Reading a nanobody's predicted grip on dihydroneopterin aldolase

What is the target? It is dihydroneopterin aldolase from the bacterium Haloferula, an enzyme of folate biosynthesis; the chain used here may be one domain of it.

Target sequence: MSAAWIHVRGLEVSTRIGVPDEERAQPQALKVDLDMKPAASFSEMADEVARTIDYHAVSLAVEKLAAAGERKLVETLADEIADLVLGEFGAVVVRVKIRKFILPQTEWVGVSVEKERS

Where does the binder sit? It covers a patch built from helices and loops. Val49, Ala50, Thr52 and Asp54 lie at one end, Ala57, Ala61, Lys64 and Leu65 run through the middle, and Leu84, Glu88 and Phe89 form another side. The patch is largely greasy, with charges at Lys64, Glu88 and Arg16.

What is the binder? It is a nanobody, numbered straight along its chain, that reaches the target mostly through its second and third binding loops, CDR2 and CDR3.

Starting design: QVKLEESGGGLVQAGGSLRLSCAASGSTDSIYAMGWFRQAPGKEREFVADIFLKVGLTYYADSVKGRFTIYRDNYKNTVYLQMNSLKPEDTAVYYCNAERRFSRSSYWGQGTQVTVSS

Predicted complex (target, then binder):
Amino acid sequence: MSAAWIHVRGLEVSTRIGVPDEERAQPQALKVDLDMKPAASFSEMADEVARTIDYHAVSLAVEKLAAAGERKLVETLADEIADLVLGEFGAVVVRVKIRKFILPQTEWVGVSVEKERS
Amino acid sequence: QVKLEESGGGLVQAGGSLRLSCAASGSTDSIYAMGWFRQAPGKEREFVADIFLKVGLTYYADSVKGRFTIYRDNYKNTVYLQMNSLKPEDTAVYYCNAERRFSRSSYWGQGTQVTVSS
């Protein structure tokens, strides 16, 4: 497995999420970070676009996923994002971090998950 | 190039059902999402439903949840929109949309008219 990673940092998403009903009534902004490991090393890609992971398409897909419906747990959204990147975009490993800005005594709270393609 | 061909529109009474189809042809191998938007006269085009083709995740506008179902045909690069419990406010031109990896453009069909009479 190569040491290659493709990154998205600070992707803002708008989502209805949270355990209290009033928190889910309006969308809130979260920040998503992704680390995505492609199947090929960078040298194996040989400058061929089809061999890499399209971080622009991934970013648009994640925005769409987050905007749809509502969820109680940020853990749920993180797991869904990980499965999307693995299943739709062909990453062999994905790391997802989500920052939530709901507690005024903190800069943020959040979750992270790492998943591998089975 | 991707071509999208919609079918299945028509005139239906309120409470009735229609099924729209969208067939993709051409360079379809990198399509990762297909979906439907609609536009009523004098209104902006609005999102209706979307599906991620490999993972099968679906998303709906709040106004159609529970009444509309998007699904795909595994063999034909075809998606369907089953529209049940139709209302006059569902009257619009429905456009199929597709997103490809490594494309800067979204792809759109020609539109199919749905008219729901009271």

How firm is all this? Structures and outcomes alike are computed; no laboratory measurement of affinity supports them. Each mutant below is compared with the working design, the best so far.

1. Is the R101M, F102K mutant an improvement or a regression over the working design? Both residues sit in CDR3. Arg101 packs against target Phe89; Phe102 lies against Val49, Ala50, Thr52 and Asp54, and its backbone hydrogen-bonds to Asp54. A large regression, by prediction, so the working design stands. The model finds no trustworthy placement for the mutant. Perhaps a charged lysine suits the greasy part of this pocket poorly, though the two substitutions cannot be separated.

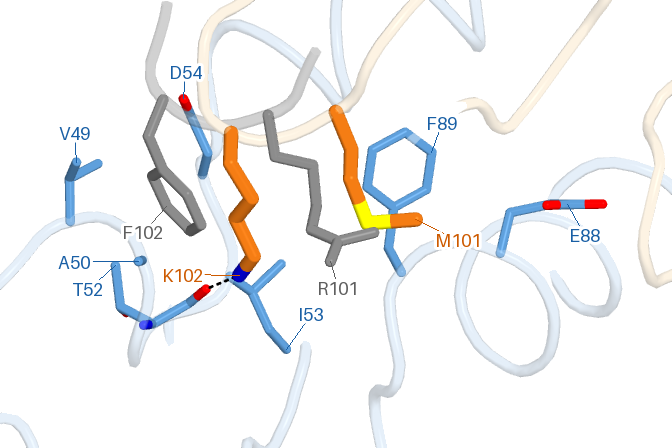
Close-up of F102K and R101M, with the old side chains gray, the new ones orange and target residues Val49, Ala50, Thr52, Ile53, Asp54, Glu88 and Phe89 blue. Dashes in these pictures mark polar contacts in a single prediction; the discussion ignores those that don't recur across predictions.

2. What would you expect L53P, E99R and F102S together to do to the strength of binding? In CDR2, Leu53 only grazes target Glu88; in CDR3, Glu99 lightly touches Lys64, while Phe102 fills its pocket by Val49 and Thr52. Probably weaken it greatly, so the mutant is dropped. Its pose is unreliable, leaving no new contacts to read. Small, polar serine offers far less greasy surface than phenylalanine, which may contribute.

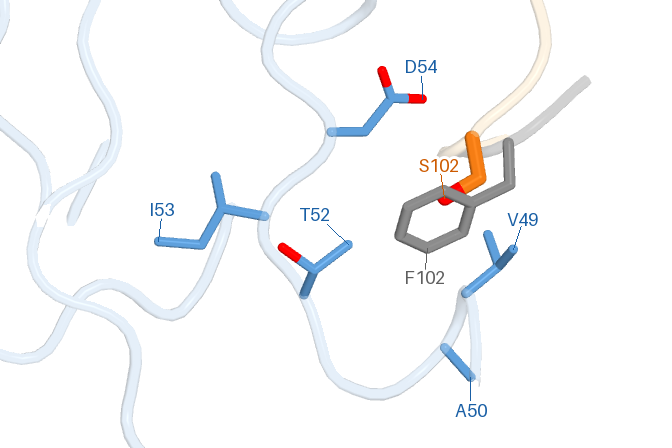
Close-up of F102S, laid onto the earlier design's pose, with target residues Val49, Ala50, Thr52, Ile53 and Asp54.

3. Does the F52I, K54H, F102H mutant bind the target better or worse than the working design? Phe52 in CDR2 packs on Ala61, Leu84 and Glu88. Lys54 lies along Glu88 and hydrogen-bonds to it through its backbone, and Phe102 holds its usual pocket. Much worse, by prediction; the working design is kept. The interface can no longer be modelled with confidence. Two large aromatic side chains are replaced at once, a plausible cause, but the blame cannot be divided.

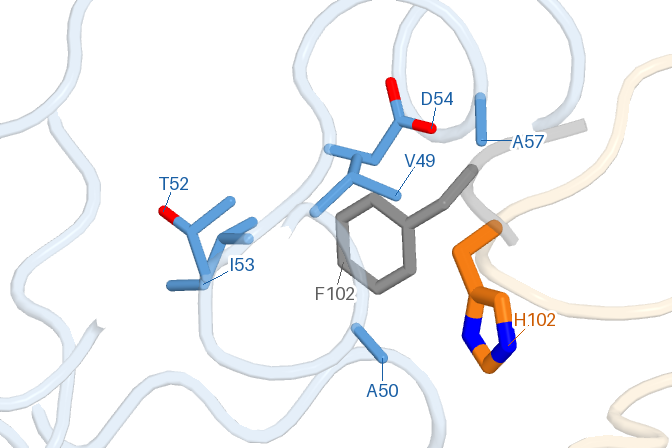
Close-up of F102H, with target residues Val49, Ala50, Thr52, Ile53, Asp54 and Ala57.

4. Is F102A, on its own, an improvement or a regression? Phe102 touches Val49, Ala50, Thr52 and Asp54, with its backbone bonded to Asp54. A regression, by prediction, plain rather than large, and the working design is unchanged. Ala102 keeps the backbone hydrogen bond and some contact with Val49, but loses the rest of the packing. As this is a single substitution, the likely reason is the missing aromatic bulk.

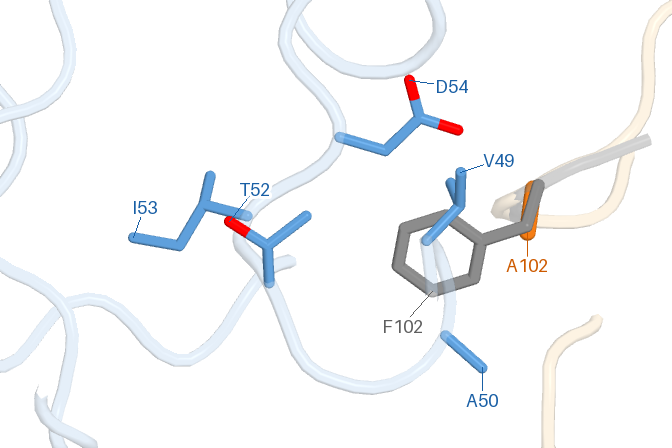
Close-up of F102A, with target residues Val49, Ala50, Thr52, Ile53 and Asp54.

5. What, if anything, would Y32F with F102I do to binding? Tyr32, in CDR1, packs on Ala57, Glu88 and Phe89; Phe102 is in its pocket as before. Probably weaken it greatly, so neither substitution is carried forward. No dependable pose emerges. Isoleucine is greasy but not aromatic, and may fill the Phe102 pocket less well; what the loss of tyrosine's hydroxyl does cannot be told from this pair.

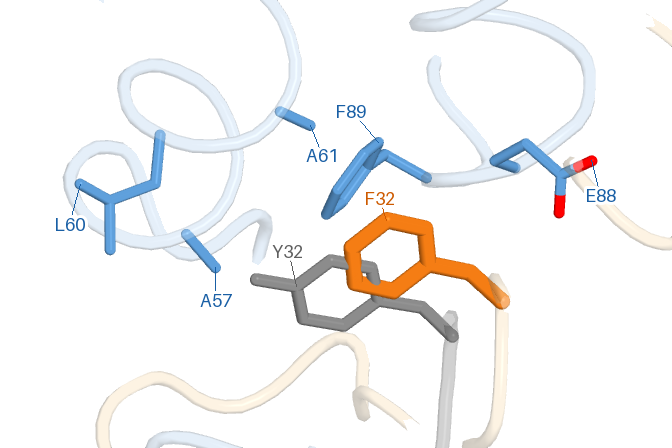
Close-up of Y32F, with target residues Ala57, Leu60, Ala61, Glu88 and Phe89.

6. Does the F52A mutant bind better or worse than the working design? Phe52 presses on Ala61, Leu84 and Glu88 from the middle of CDR2. Much worse, by prediction, and the working design remains. With this one side chain cut back, the modelled interface is no longer reliable. The likely reason is size: alanine cannot cover the greasy surface that phenylalanine does.

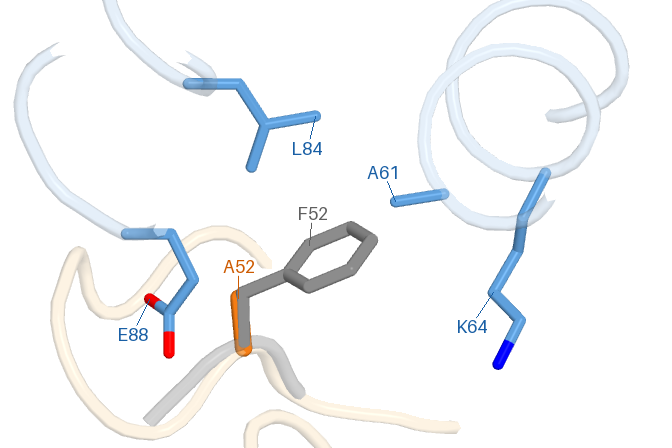
Close-up of F52A, laid onto the earlier design's pose, with target residues Ala61, Lys64, Leu84 and Glu88.

7. Is L53D with Y59L an improvement or a regression? Both positions are in CDR2. Leu53 barely meets Glu88, while Tyr59 packs on Leu65 and Ala68. A large improvement, by prediction, and this mutant becomes the working design. Leu59 now packs on Lys64 and Leu65, and Phe52 gains Phe89. Asp53 sits near Glu88, a like charge that should not help by itself. Leucine's compact greasy shape may suit position 59, but the pair shares the credit.

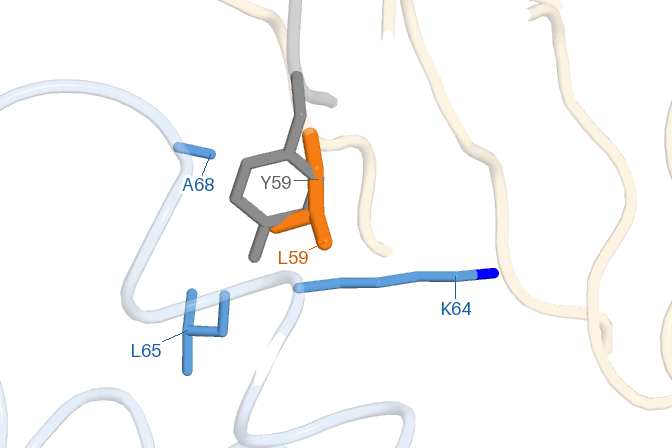
Close-up of Y59L, with target residues Lys64, Leu65 and Ala68.

8. What would you expect K54R to do to the strength of binding? Lys54 packs on Glu88 and hydrogen-bonds to it through its backbone. Probably nothing much, so the working design keeps its lysine. Arg54 retains both contacts, though it also comes near the target's Arg117, a like charge. The likely reason for the tie is that one positive side chain replaces another beside Glu88.

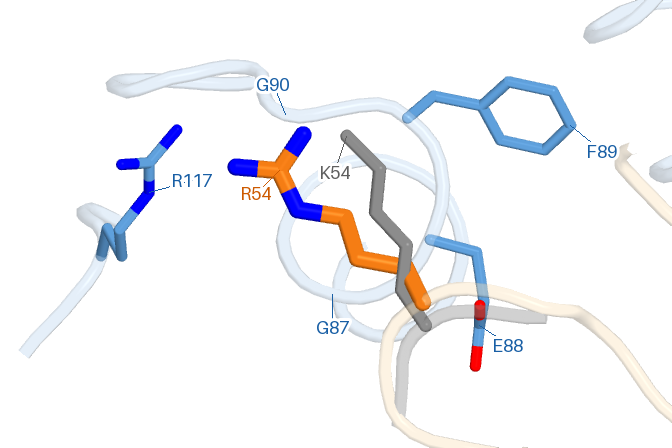
Close-up of K54R, with target residues Gly87, Glu88, Phe89, Gly90 and Arg117.

9. Does L59F bind the target better or worse than the working design? Leu59 packs on Lys64 and Leu65. Much worse, by prediction, and leucine stays. Phe59 reaches Leu65 and Leu84 but gives up Lys64. More greasy surface evidently does not guarantee a better prediction; the larger, flat ring may simply fit this spot less well.

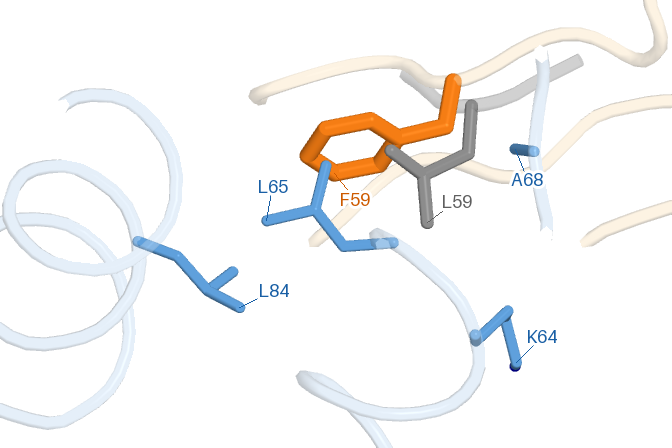
Close-up of L59F, with target residues Lys64, Leu65, Ala68 and Leu84.

10. Is L57F, L59F, S103G an improvement or a regression? Leu57, in CDR2, packs on Leu84 and Glu88 and hydrogen-bonds to Glu88 through its backbone. Leu59 packs on Lys64 and Leu65, and Ser103 in CDR3 grazes His56. A large regression, by prediction; the mutant is set aside. Phe57 adds Asp83 and Phe59 adds Leu84, while binder Asp62 loses its packing on Gly69. Bulk at 59 may again be the trouble, but three substitutions are mixed here.

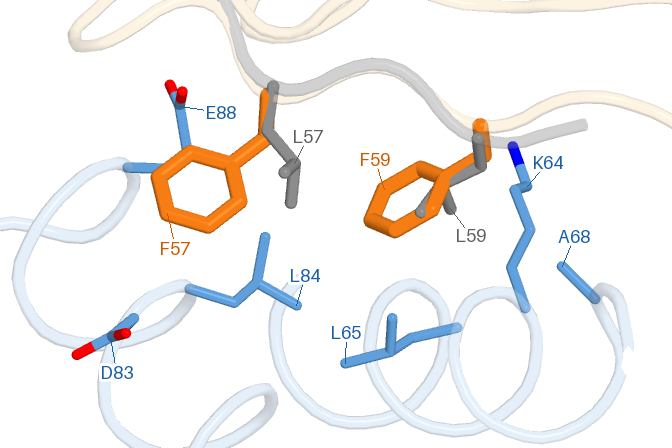
Close-up of L57F and L59F, with target residues Lys64, Leu65, Ala68, Asp83, Leu84 and Glu88.

11. What would L59T do to binding? Leu59 is still packed on Lys64 and Leu65. Probably weaken it, plainly though not drastically, so leucine is retained. Thr59 touches only Ala68, and Phe52 loses Phe89. Threonine is smaller and more polar, which likely explains the poorer cover over Lys64 and Leu65.

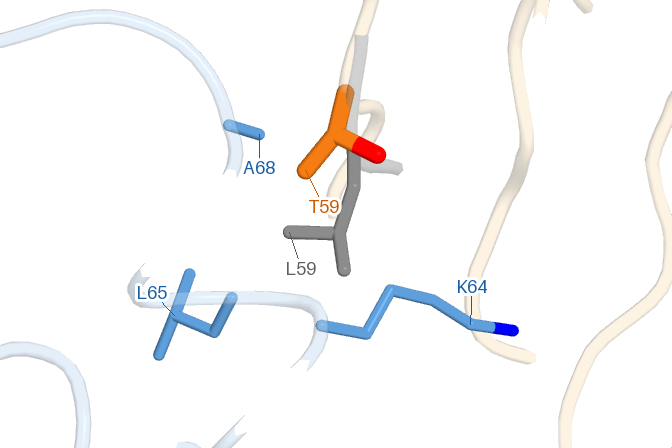
Close-up of L59T, with target residues Lys64, Leu65 and Ala68.

12. Does A33E with L59Y bind better or worse? Ala33, in CDR1, makes no steady contact with the target; Leu59 packs on Lys64 and Leu65. Much worse, by prediction, and the working design holds. Glu33 and Glu99 both form salt bridges with Lys64, but Asp50 loses its own, and Tyr59 keeps only Leu65. Perhaps crowding acids around one lysine exchanges partners more than it adds attraction; the share due to each substitution is unknown.

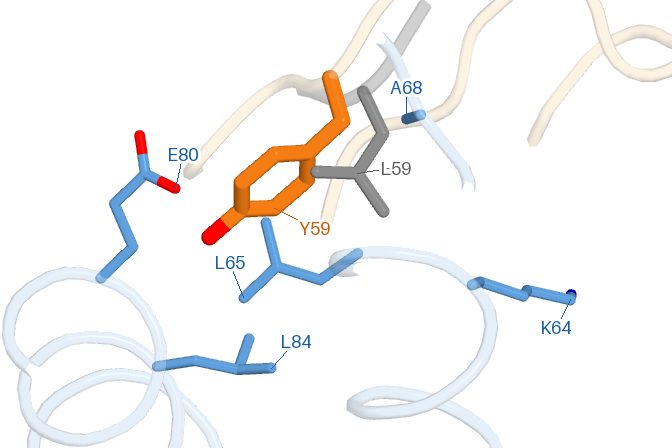
Close-up of L59Y, with target residues Lys64, Leu65, Ala68, Glu80 and Leu84.

13. Is F52V with G56T an improvement or a regression? Phe52 packs on Ala61, Leu84, Glu88 and Phe89, and Gly56 offers a backbone hydrogen bond to Glu88. A large regression, by prediction, so both original residues stay. The mutant's pose cannot be trusted. Valine is much smaller than phenylalanine, a likely part of the problem, with Thr56 an unresolved second factor.

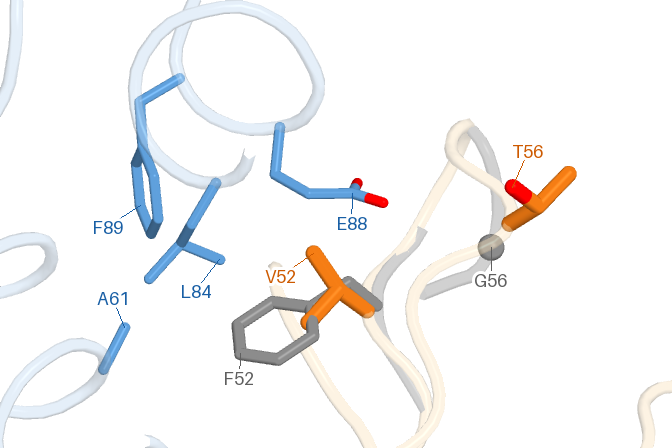
Close-up of F52V and G56T, laid onto the earlier design's pose, with target residues Ala61, Leu84, Glu88 and Phe89.

14. What would you expect S103E to do to the strength of binding? Ser103 only brushes His56. Probably strengthen it, and the mutant becomes the working design. Glu103 still only brushes His56. Elsewhere Tyr32 regains Glu88 and Leu59 adds Ala68, while Phe52 loses Phe89 and Leu57 loses Leu84. The contacts do not explain the gain.

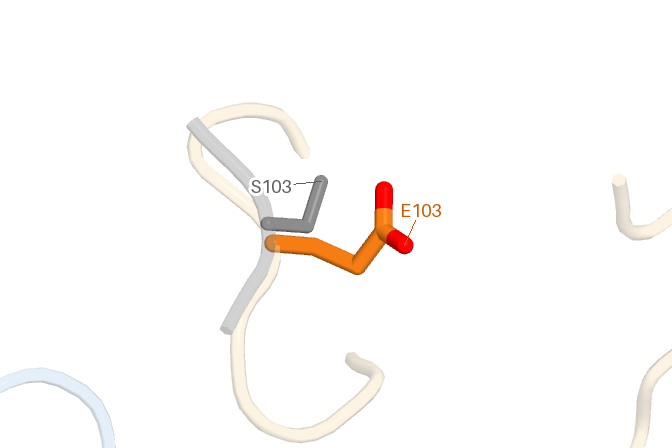
Close-up of S103E, with no target residue close enough to be drawn.

15. Does E99G, R100A, R101L bind better or worse than the working design? All three lie in CDR3. Glu99 lightly touches Lys64, Arg100 has no steady contact, and Arg101 grazes Asp54. Better, by prediction, and all three are carried forward. Leu101 now packs on Phe89, while Gly99 and Ala100 make no steady contact. A greasy side chain beside Phe89 is a likely help, but the trio was not split.

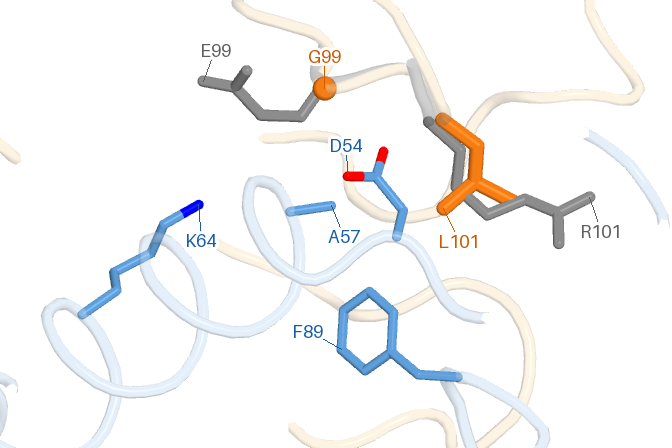
Close-up of R101L and E99G, with target residues Asp54, Ala57, Lys64 and Phe89.

16. Is R104Y an improvement or a regression? Arg104, in CDR3, just reaches His56. Neither; it is predicted to perform on par, so arginine stays. Tyr104 packs on His56, yet this added contact brings no clear predicted gain. It may be offset by something the contacts do not show.

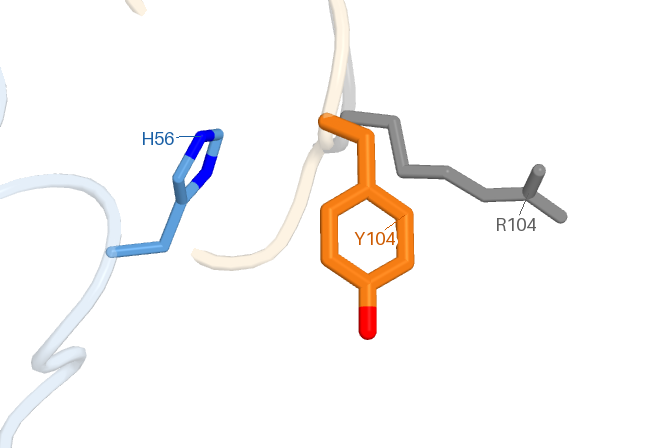
Close-up of R104Y, with target residue His56.

Which design is best overall? The one carrying L53D, Y59L, S103E, E99G, R100A and R101L, predicted to bind far better than the starting design.

Final design: QVKLEESGGGLVQAGGSLRLSCAASGSTDSIYAMGWFRQAPGKEREFVADIFDKVGLTLYADSVKGRFTIYRDNYKNTVYLQMNSLKPEDTAVYYCNAGALFERSSYWGQGTQVTVSS

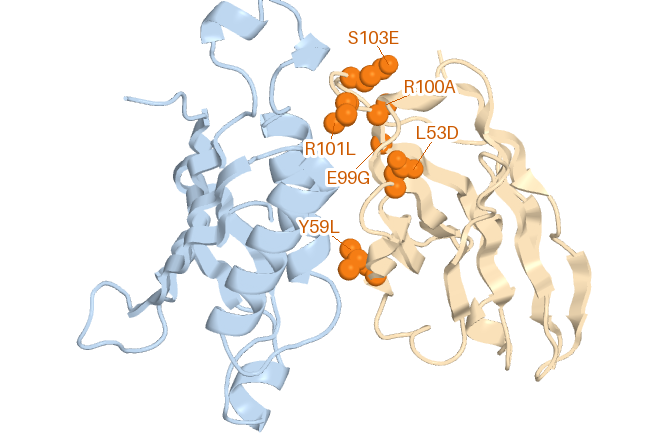
The whole final complex, with the target pale blue, the binder pale orange and the side chains that differ from the start shown as orange spheres.

What does this target want from a binder? The predictions favor large aromatics at two anchors: Phe52 over Ala61 and Leu84, and Phe102 against Val49 and Thr52. Alanine alone is predicted to hurt at either, and every other replacement tried there came in a losing mutant.

At position 59 they favor leucine over Lys64, Leu65 and Ala68. Phenylalanine and threonine each do worse alone; tyrosine appears only in mixed comparisons. A positive side chain suits position 54 beside Glu88, with lysine and arginine about equal. Glutamate at 103 is favored, for reasons the contacts leave open, and leucine at 101 looks promising beside Phe89, though it arrived in company.

What is worth keeping? Asp50 pairs with Lys64 and Asp62 with Arg16; neither was varied, so their importance is inferred from contacts alone. What is best avoided? Shrinking the two anchors, putting a phenylalanine at 59, and assuming that an extra contact or salt bridge must mean tighter predicted binding.